# Mutations in a minibinder against a MazG domain protein

A phenylalanine stood out among the glutamates and lysines of the helical binding site on the target, a MazG nucleotide pyrophosphohydrolase domain protein from Oscillospiraceae. The binder was a 67-residue design with two helices.

Target sequence: MTESKPHKIYCEALNKWGAEAQTLMVFEEMSELQKELCKHARGKDNREAIAEEIADVQIMLEQMMILHDCEDLVEVQKFKKTHRLKVRLEQEKWEYEHGAWQCSNCGEDNPYGLDYDTEKFSNYCPRCGAKMDLED

Starting binder sequence: SPERARRKAELTRAMMRNVREVARLARRIQRIARHGGSRARYFRLIDRAEQVLDNNLEVIKQLKALL

The two are predicted to dock like this:
């Protein structure tokens, strides 16, 4: 495995401060990022603050991968999850419009359900055959 | 010290409670964002999430002081 300069720095930080302290920093940096995202959702123009917190979180996640010896496992999971995301992006959705759930591909109403009975949604639109994304 | 260890355990439990509450709020917020719902409820949940995060940062600050 090829180590980069940041990798050595992350190892030194783990050795100096310890797993408990650096794990606690993960909780801190994720909380700070979440706060900035809340401010953004309320309309604050905070692009630079969001970028700062993303960087802080990424640095701590690199340290967690070293600490738990899971970089290869994370890489495998990212590959699988990205593929799943691609598949889902190719799927259509049931969309609630005008008092009914409608297929996003053909626009026809879901023939099986009332507004609130989503448990019976089909993986395929019964009108056009499009594969439907049922994940929330 | 035994007292320091007990205090750390109490703060750790508080941190984890806050983490779980933020996750619960995030799921409700996401449901509204994806499937529609009250705009007022959406922002109230955002405000609540920020309050829980503020509280948790204070808990984390106290935990850091005990390390």
């Amino acid at each position: 495995m090829t180590e980069s300069k940041p990798h050595k720095i992350y190892c030194e930080a783990l050795n100096k401060w310890g797993a408990e302290a650096q794990t606690l920093m993960v909780f801190e940096e994720m909380s700070e990022l979440q706060k900035e995202l809340c401010k953004h959702a309320r309309g604050k123009d905070n692009r630079e603050a969001i970028a700062e917190e993303i960087a802080d979180v990424q640095i701590m996640l690199e340290q967690m991968m070293i600490l738990h010896d899971c970089e290869d496992l994370v890489e495998v999971q990212k590959f699988k999850k990205t593929h799943r995301l691609k598949v889902r992006l190719e799927q259509e959705k049931w969309e609630y419009e005008h008092g009914a759930w409608q297929c996003s591909n053909c626009g026809e109403d879901n023939p099986y359900g009332l507004d609130y009975d989503t448990e019976k949604f089909s993986n395929y639109c019964p009108r056009c055959g499009a594969k439907m994304d049922l994940e929330d | 010290s035994p007292e320091r260890a007990r205090r750390k355990a109490e703060l750790t439990r508080a941190m984890m409670r806050n983490v779980r509450e933020v996750a619960r709020l995030a799921r409700r917020i996401q449901r509204i964002a994806r499937h529609g719902g009250s705009r007022a409820r959406y922002f109230r949940l955002i405000d609540r999430a920020e309050q829980v995060l503020d509280n948790n940062l204070e808990v984390i600050k106290q935990l850091k002081a005990l390390l």

All structures and binding effects described here were computed, and however plausible, they remain unmeasured predictions.

In the starting model, the target's phenylalanine, F27, met M15, M16 and V19 of the binder's first helix and I60 of its second. That second helix ran along the target from R42, past C38 and S31, to L24. Salt bridges joined binder K8 to target E20, binder D47 and E50 to target R42, binder D54 to target K35, and binder K64 to target E28. Every mutation was made in the binder, and each mutant was compared with the parent, meaning the best design up to that point.

## N56Y and K64R

Together, N56Y and K64R were predicted to weaken binding greatly. In the second helix, R64 kept the lysine's contact with target L24 and its salt bridge to target E28. Y56 rested against target S31, which the asparagine had only grazed, while binder V19 lost target F27. The bulky ring may have disturbed the neighbouring fit, although neither mutation was tested alone.

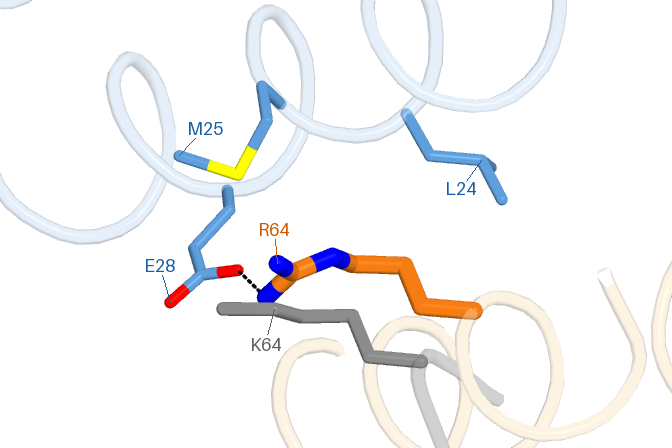
K64R near target L24, M25 and E28, with the old side chain in gray, the new one in orange and target residues in blue. Only one of the repeated predictions is pictured each time, with dashes for its possible hydrogen bonds; the discussion ignores those that don't recur across predictions.

## A26G

Predicted binding was improved by A26G, and this mutant became the parent. Position 26, in the first helix, had no stable contact with the target as either alanine or glycine, so its contacts did not explain the gain. Glycine usually destabilizes a helix, but losing the methyl group may have let the binder settle differently.

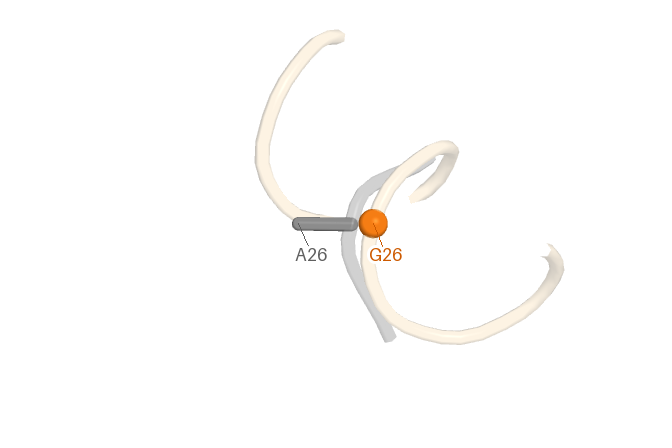
A26G, with no target residue near enough to be drawn.

## A49M

A49M left predicted binding essentially unchanged and was not kept. The longer side chain reached from the second helix to lie against target C38, which alanine had only brushed. Methionine is a reasonable nonpolar partner for cysteine, but the added contact brought no evident benefit.

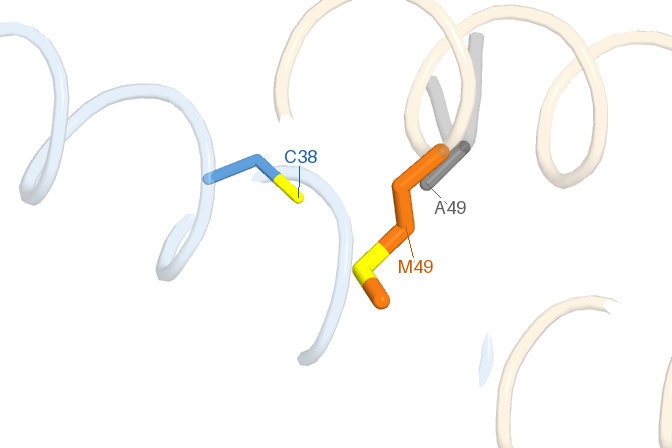
A49M beside target C38.

## I46L and L53M

Predicted binding fell sharply with I46L and L53M, both in the second helix. L46 retained target C38 and R42 and added target A41, while M53 met the same target residues as the leucine had: S31, Q34 and K35. No partner was lost to account for the drop. Side-chain shape may have mattered at one or both positions, since both stayed hydrophobic.

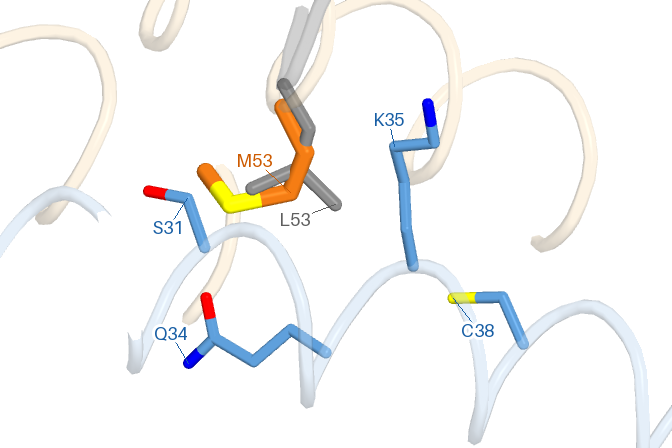
L53M among target S31, Q34, K35 and C38.

## L53V and I60V

The pair L53V and I60V was predicted to weaken binding. V53 still lay against target S31, Q34 and K35. V60, however, touched target L24 in place of the isoleucine's partners F27 and E28, and binder M16 also lost target F27. Each mutation removed a carbon from the interface, which probably loosened the fit.

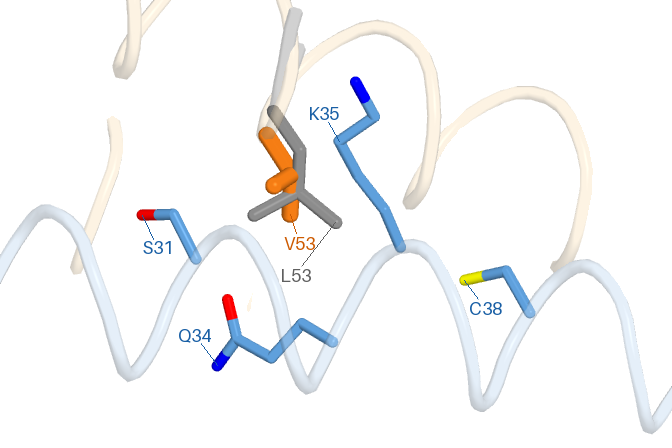
L53V with target S31, Q34, K35 and C38.

## K8E, R34M and D54Y

Combining K8E, R34M and D54Y greatly reduced predicted binding. Each mutation removed a salt bridge present in the parent. In the first helix, E8 placed a negative charge near target E20, and M34 gave up the arginine's pairing with D136 in a target loop. In the second, Y54 leaned on target K35 without balancing its charge. Contact with target L24 also passed from binder L67 to I60. The lost charge pairing was a likely cause, though no single mutation could be blamed.

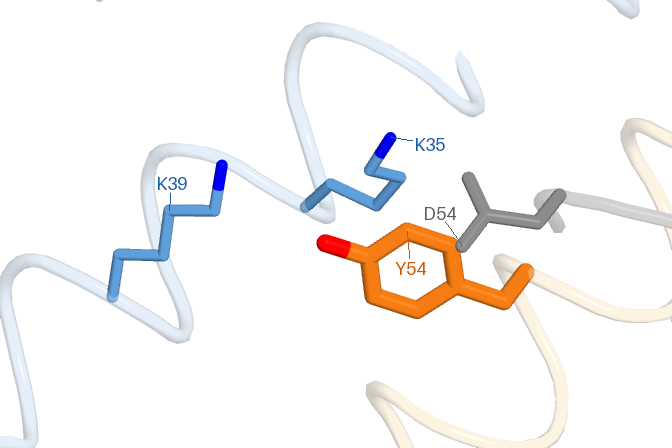
D54Y near target K35 and K39.

## V19H and L57N

A large loss of predicted binding followed V19H and L57N. Binder V19 had rested on target F27, whereas H19 made no lasting target contact. L57 had spanned target E28, S31, E32 and K35, and the asparagine offered only a hydrogen bond to E32. Such polar target residues have carbon stems that a leucine can cover, and the hydrogen bond apparently did not repay the nonpolar contact lost at the two positions.

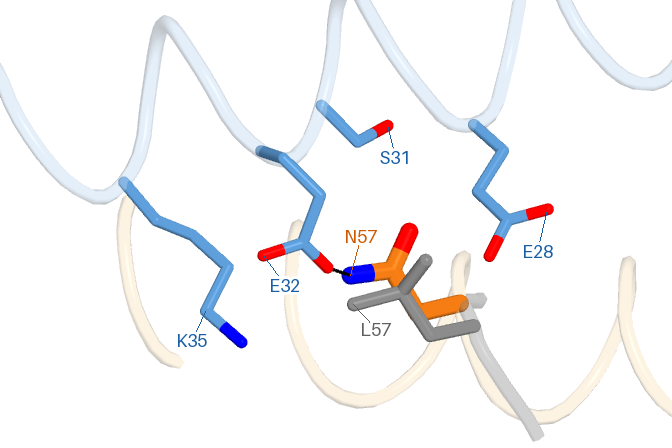
L57N with target E28, S31, E32 and K35.

## I60V

On its own, I60V was predicted to weaken binding. As in the earlier double mutant, the valine exchanged target F27 and E28 for L24, and binder M16 lost target F27. This mutation was therefore sufficient for both the rearrangement and a predicted loss. The extra carbon of isoleucine seemed to help hold the cluster around the target's aromatic ring together.

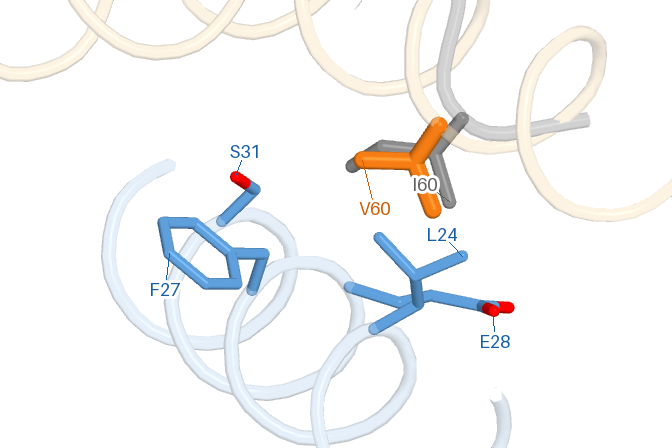
I60V among target L24, F27, E28 and S31.

## Y42R

Predicted binding was reduced by Y42R. The binder's tyrosine, in the second helix, had made only glancing contact with target A41, and the arginine made no persistent target contact. So small a difference explained little. Added positive charge near the target's R42, or lost support within the binder, may have contributed.

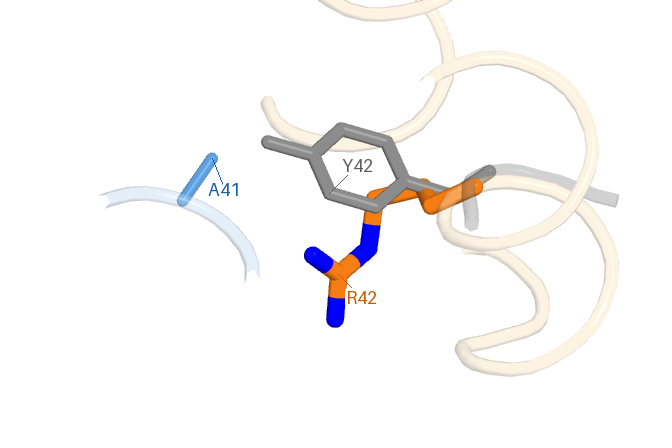
Y42R near target A41.

## F43Q, I46T and L67M

The mutant carrying F43Q, I46T and L67M had reduced predicted binding. Q43 scarcely reached target R42, against which the phenylalanine had lain. T46 kept target R42 and formed a backbone hydrogen bond with it, but lost target C38. At the binder's C-terminus, M67 retained target E20 and A21 but lost L24. Binder Y42, E50 and I60 gained contacts with target A41, K39 and L24, respectively, which apparently did not make up for the lost nonpolar packing.

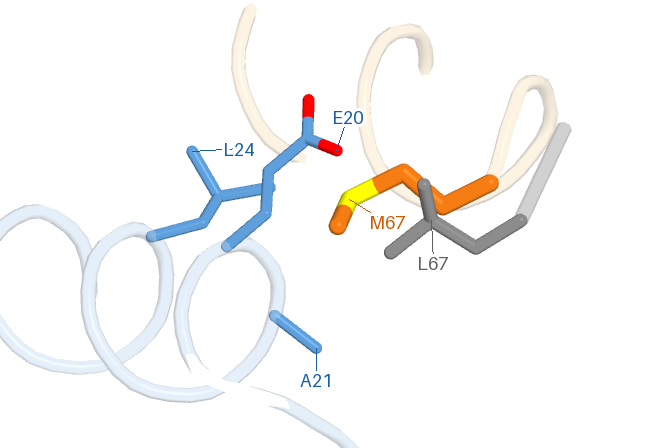
L67M beside target E20, A21 and L24.

## R41T and N56Q

R41T with N56Q was predicted to strengthen binding, and both were carried forward. Binder position 41, in the second helix, had no regular target partner before or after. Q56 lightly touched target F27 as well as S31, which the asparagine had already skimmed. Glutamine may have offered reach without the bulk of the tyrosine tried earlier, but the contacts were faint and the credit could not be divided.

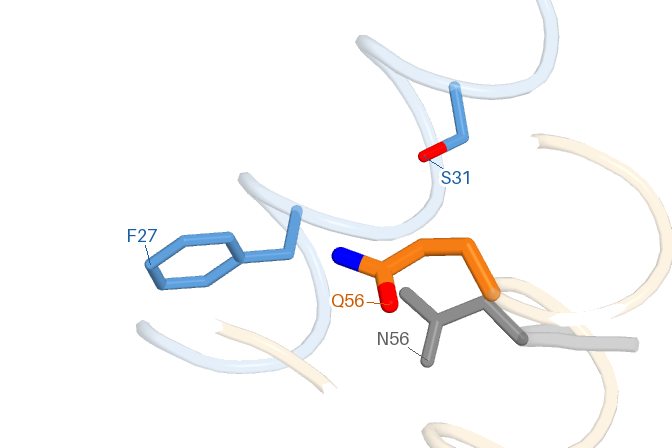
N56Q near target F27 and S31.

## E3A, E58D and K61A

Predicted binding improved with E3A, E58D and K61A, giving a new parent. None of these positions, one in the first helix and two in the second, held a consistent target contact before or after mutation. Alanine favors helices, and altered surface charges can act at a distance, but the interface contacts offered no explanation.

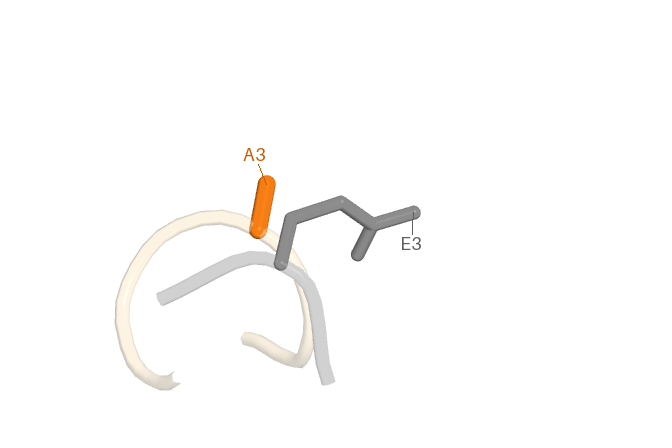
E3A, which had no target residue close enough to show.

## I46R

I46R was predicted to weaken binding severely. The parent's isoleucine sat against target C38, A41 and R42, whereas the mutant could not be placed reliably on the target, leaving its contacts unknown. A long, positively charged side chain would plausibly fit poorly in a small nonpolar patch bordered by the target's own arginine.

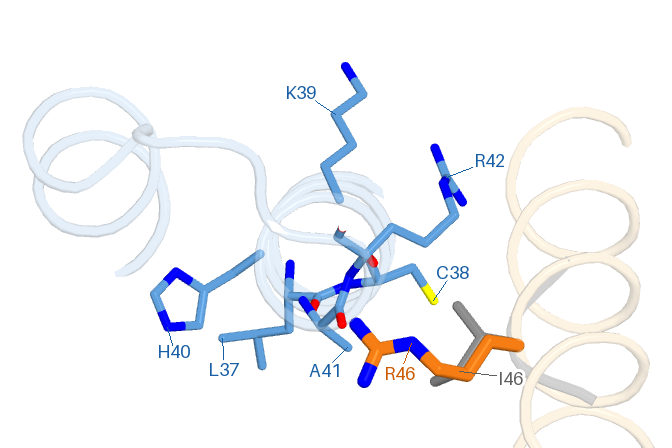
I46R overlaid on the parent's pose, with target L37, C38, K39, H40, A41 and R42.

## F43I, I46Q and L67M

With F43I, I46Q and L67M, predicted binding was reduced. I43 preserved contact with target R42, and Q46 kept target A41 and R42 but lost C38. M67 again lost target L24. Binder Y42 gained target A41, and binder E50 gained target K35 and K39. The resemblance to the earlier mutant at these positions suggested a cost to uncovering C38 or L24, although the effects were not separated.

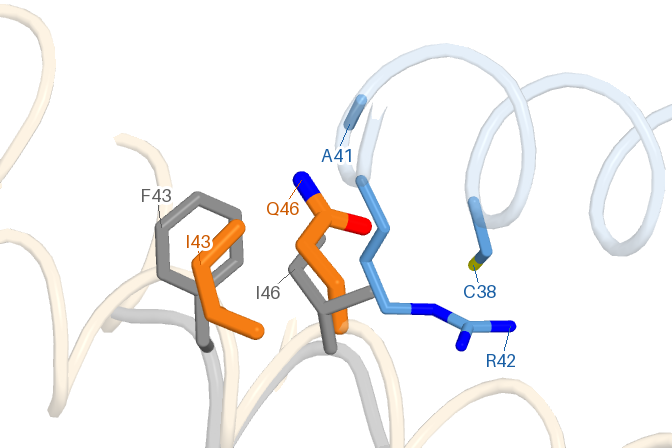
I46Q and F43I near target C38, A41 and R42.

## E50F and L53V

E50F and L53V together lowered predicted binding. In this parent, binder E50 lay against target C38, and the phenylalanine extended that contact to target K35 and K39. V53 kept the leucine's partners, but binder M16 lost target F27. Removing an acid from beside the target's basic residues, or shortening residue 53, may have outweighed the wider contact.

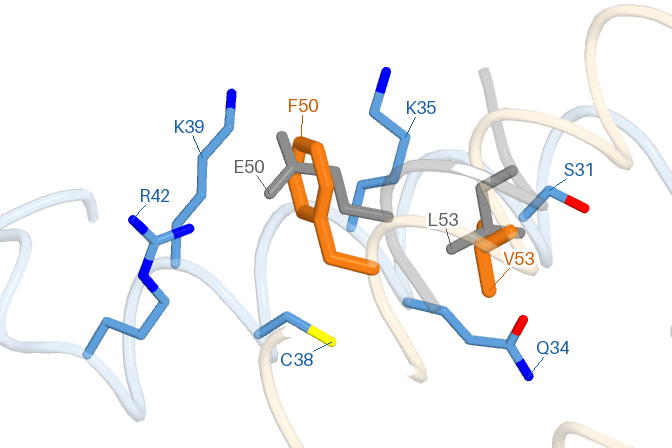
L53V and E50F with target S31, Q34, K35, C38, K39 and R42.

## V22A, L53Q and L57F

The combination of V22A, L53Q and L57F was predicted to weaken binding substantially. Position 22, in the first helix, remained only marginally in touch with target Q34. Q53 kept the leucine's partners and added hydrogen bonds to target S31 and Q34. F57 retained target E28 and E32 but lost S31 and K35. The ring may have fitted less well than leucine, and the new hydrogen bonds may not have repaid the cost of drawing an amide out of water.

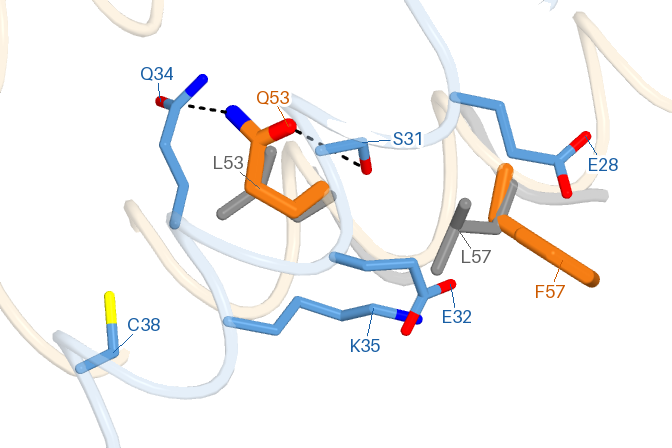
L53Q and L57F among target E28, S31, E32, Q34, K35 and C38.

## K8E and L57E

Predicted binding was greatly reduced by K8E with L57E. Once more, E8 replaced a salt bridge to target E20 with a like-charge encounter. E57 touched target K35 and formed a salt bridge with it, but also lay near the negative target E32 and lost the leucine's packing against target E28, S31 and E32. Repulsion and reduced nonpolar cover probably outweighed the new pairing.

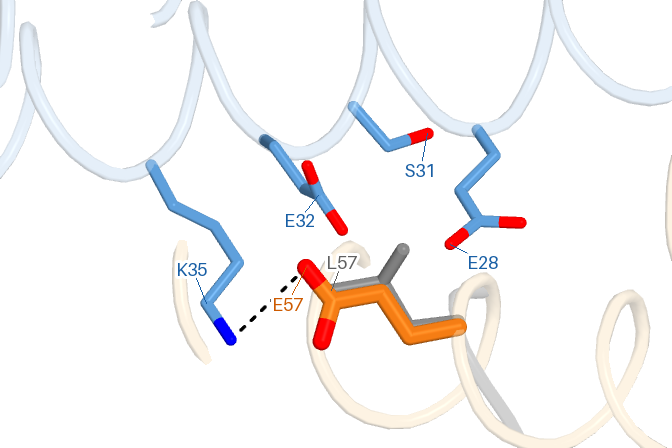
L57E with target E28, S31, E32 and K35.

## The final design and what the target favored

The best design carried E3A, A26G, R41T, N56Q, E58D and K61A. Its predicted binding was far better than that of the starting design, and its interface was modelled with confidence.

Final binder sequence: SPARARRKAELTRAMMRNVREVARLGRRIQRIARHGGSRATYFRLIDRAEQVLDNQLDVIAQLKALL

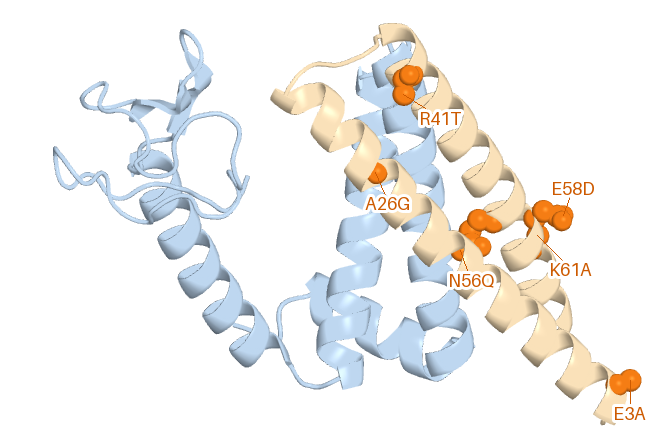
The final complex, with the target in pale blue, the binder in pale orange and side chains that differ from the start as orange spheres.

The predictions favored preserving a strip of nonpolar binder side chains. M15, M16, V19 and I60 gathered around target F27, while M15, L63 and L67 covered target L24. L53 and L57 lay along the target helix around S31 and K35, I46 met target C38, A41 and R42, and F43 also rested on R42. Single mutations gave the clearest evidence, favoring isoleucine over valine at binder position 60 and over arginine at 46, and tyrosine over arginine at 42. Leucine was preferred at 53 and 57, though its replacements were tested only in combination.

Around this strip, the models favored complementary charges: binder K8, R34, D47, D54 and K64 paired with target E20, D136, R42, K35 and E28, respectively. Binder H35 also hydrogen-bonded to target D136, although binder R34 remained near the like charge of target R88.

The predictions argued against shortening or reshaping the central hydrophobic residues, trading them for polar groups, or placing acids beside target E20 and E32. Extra contacts alone did not ensure a predicted gain. The mutations that were kept all lay at the margin of the interface or away from it, and left its nonpolar core intact.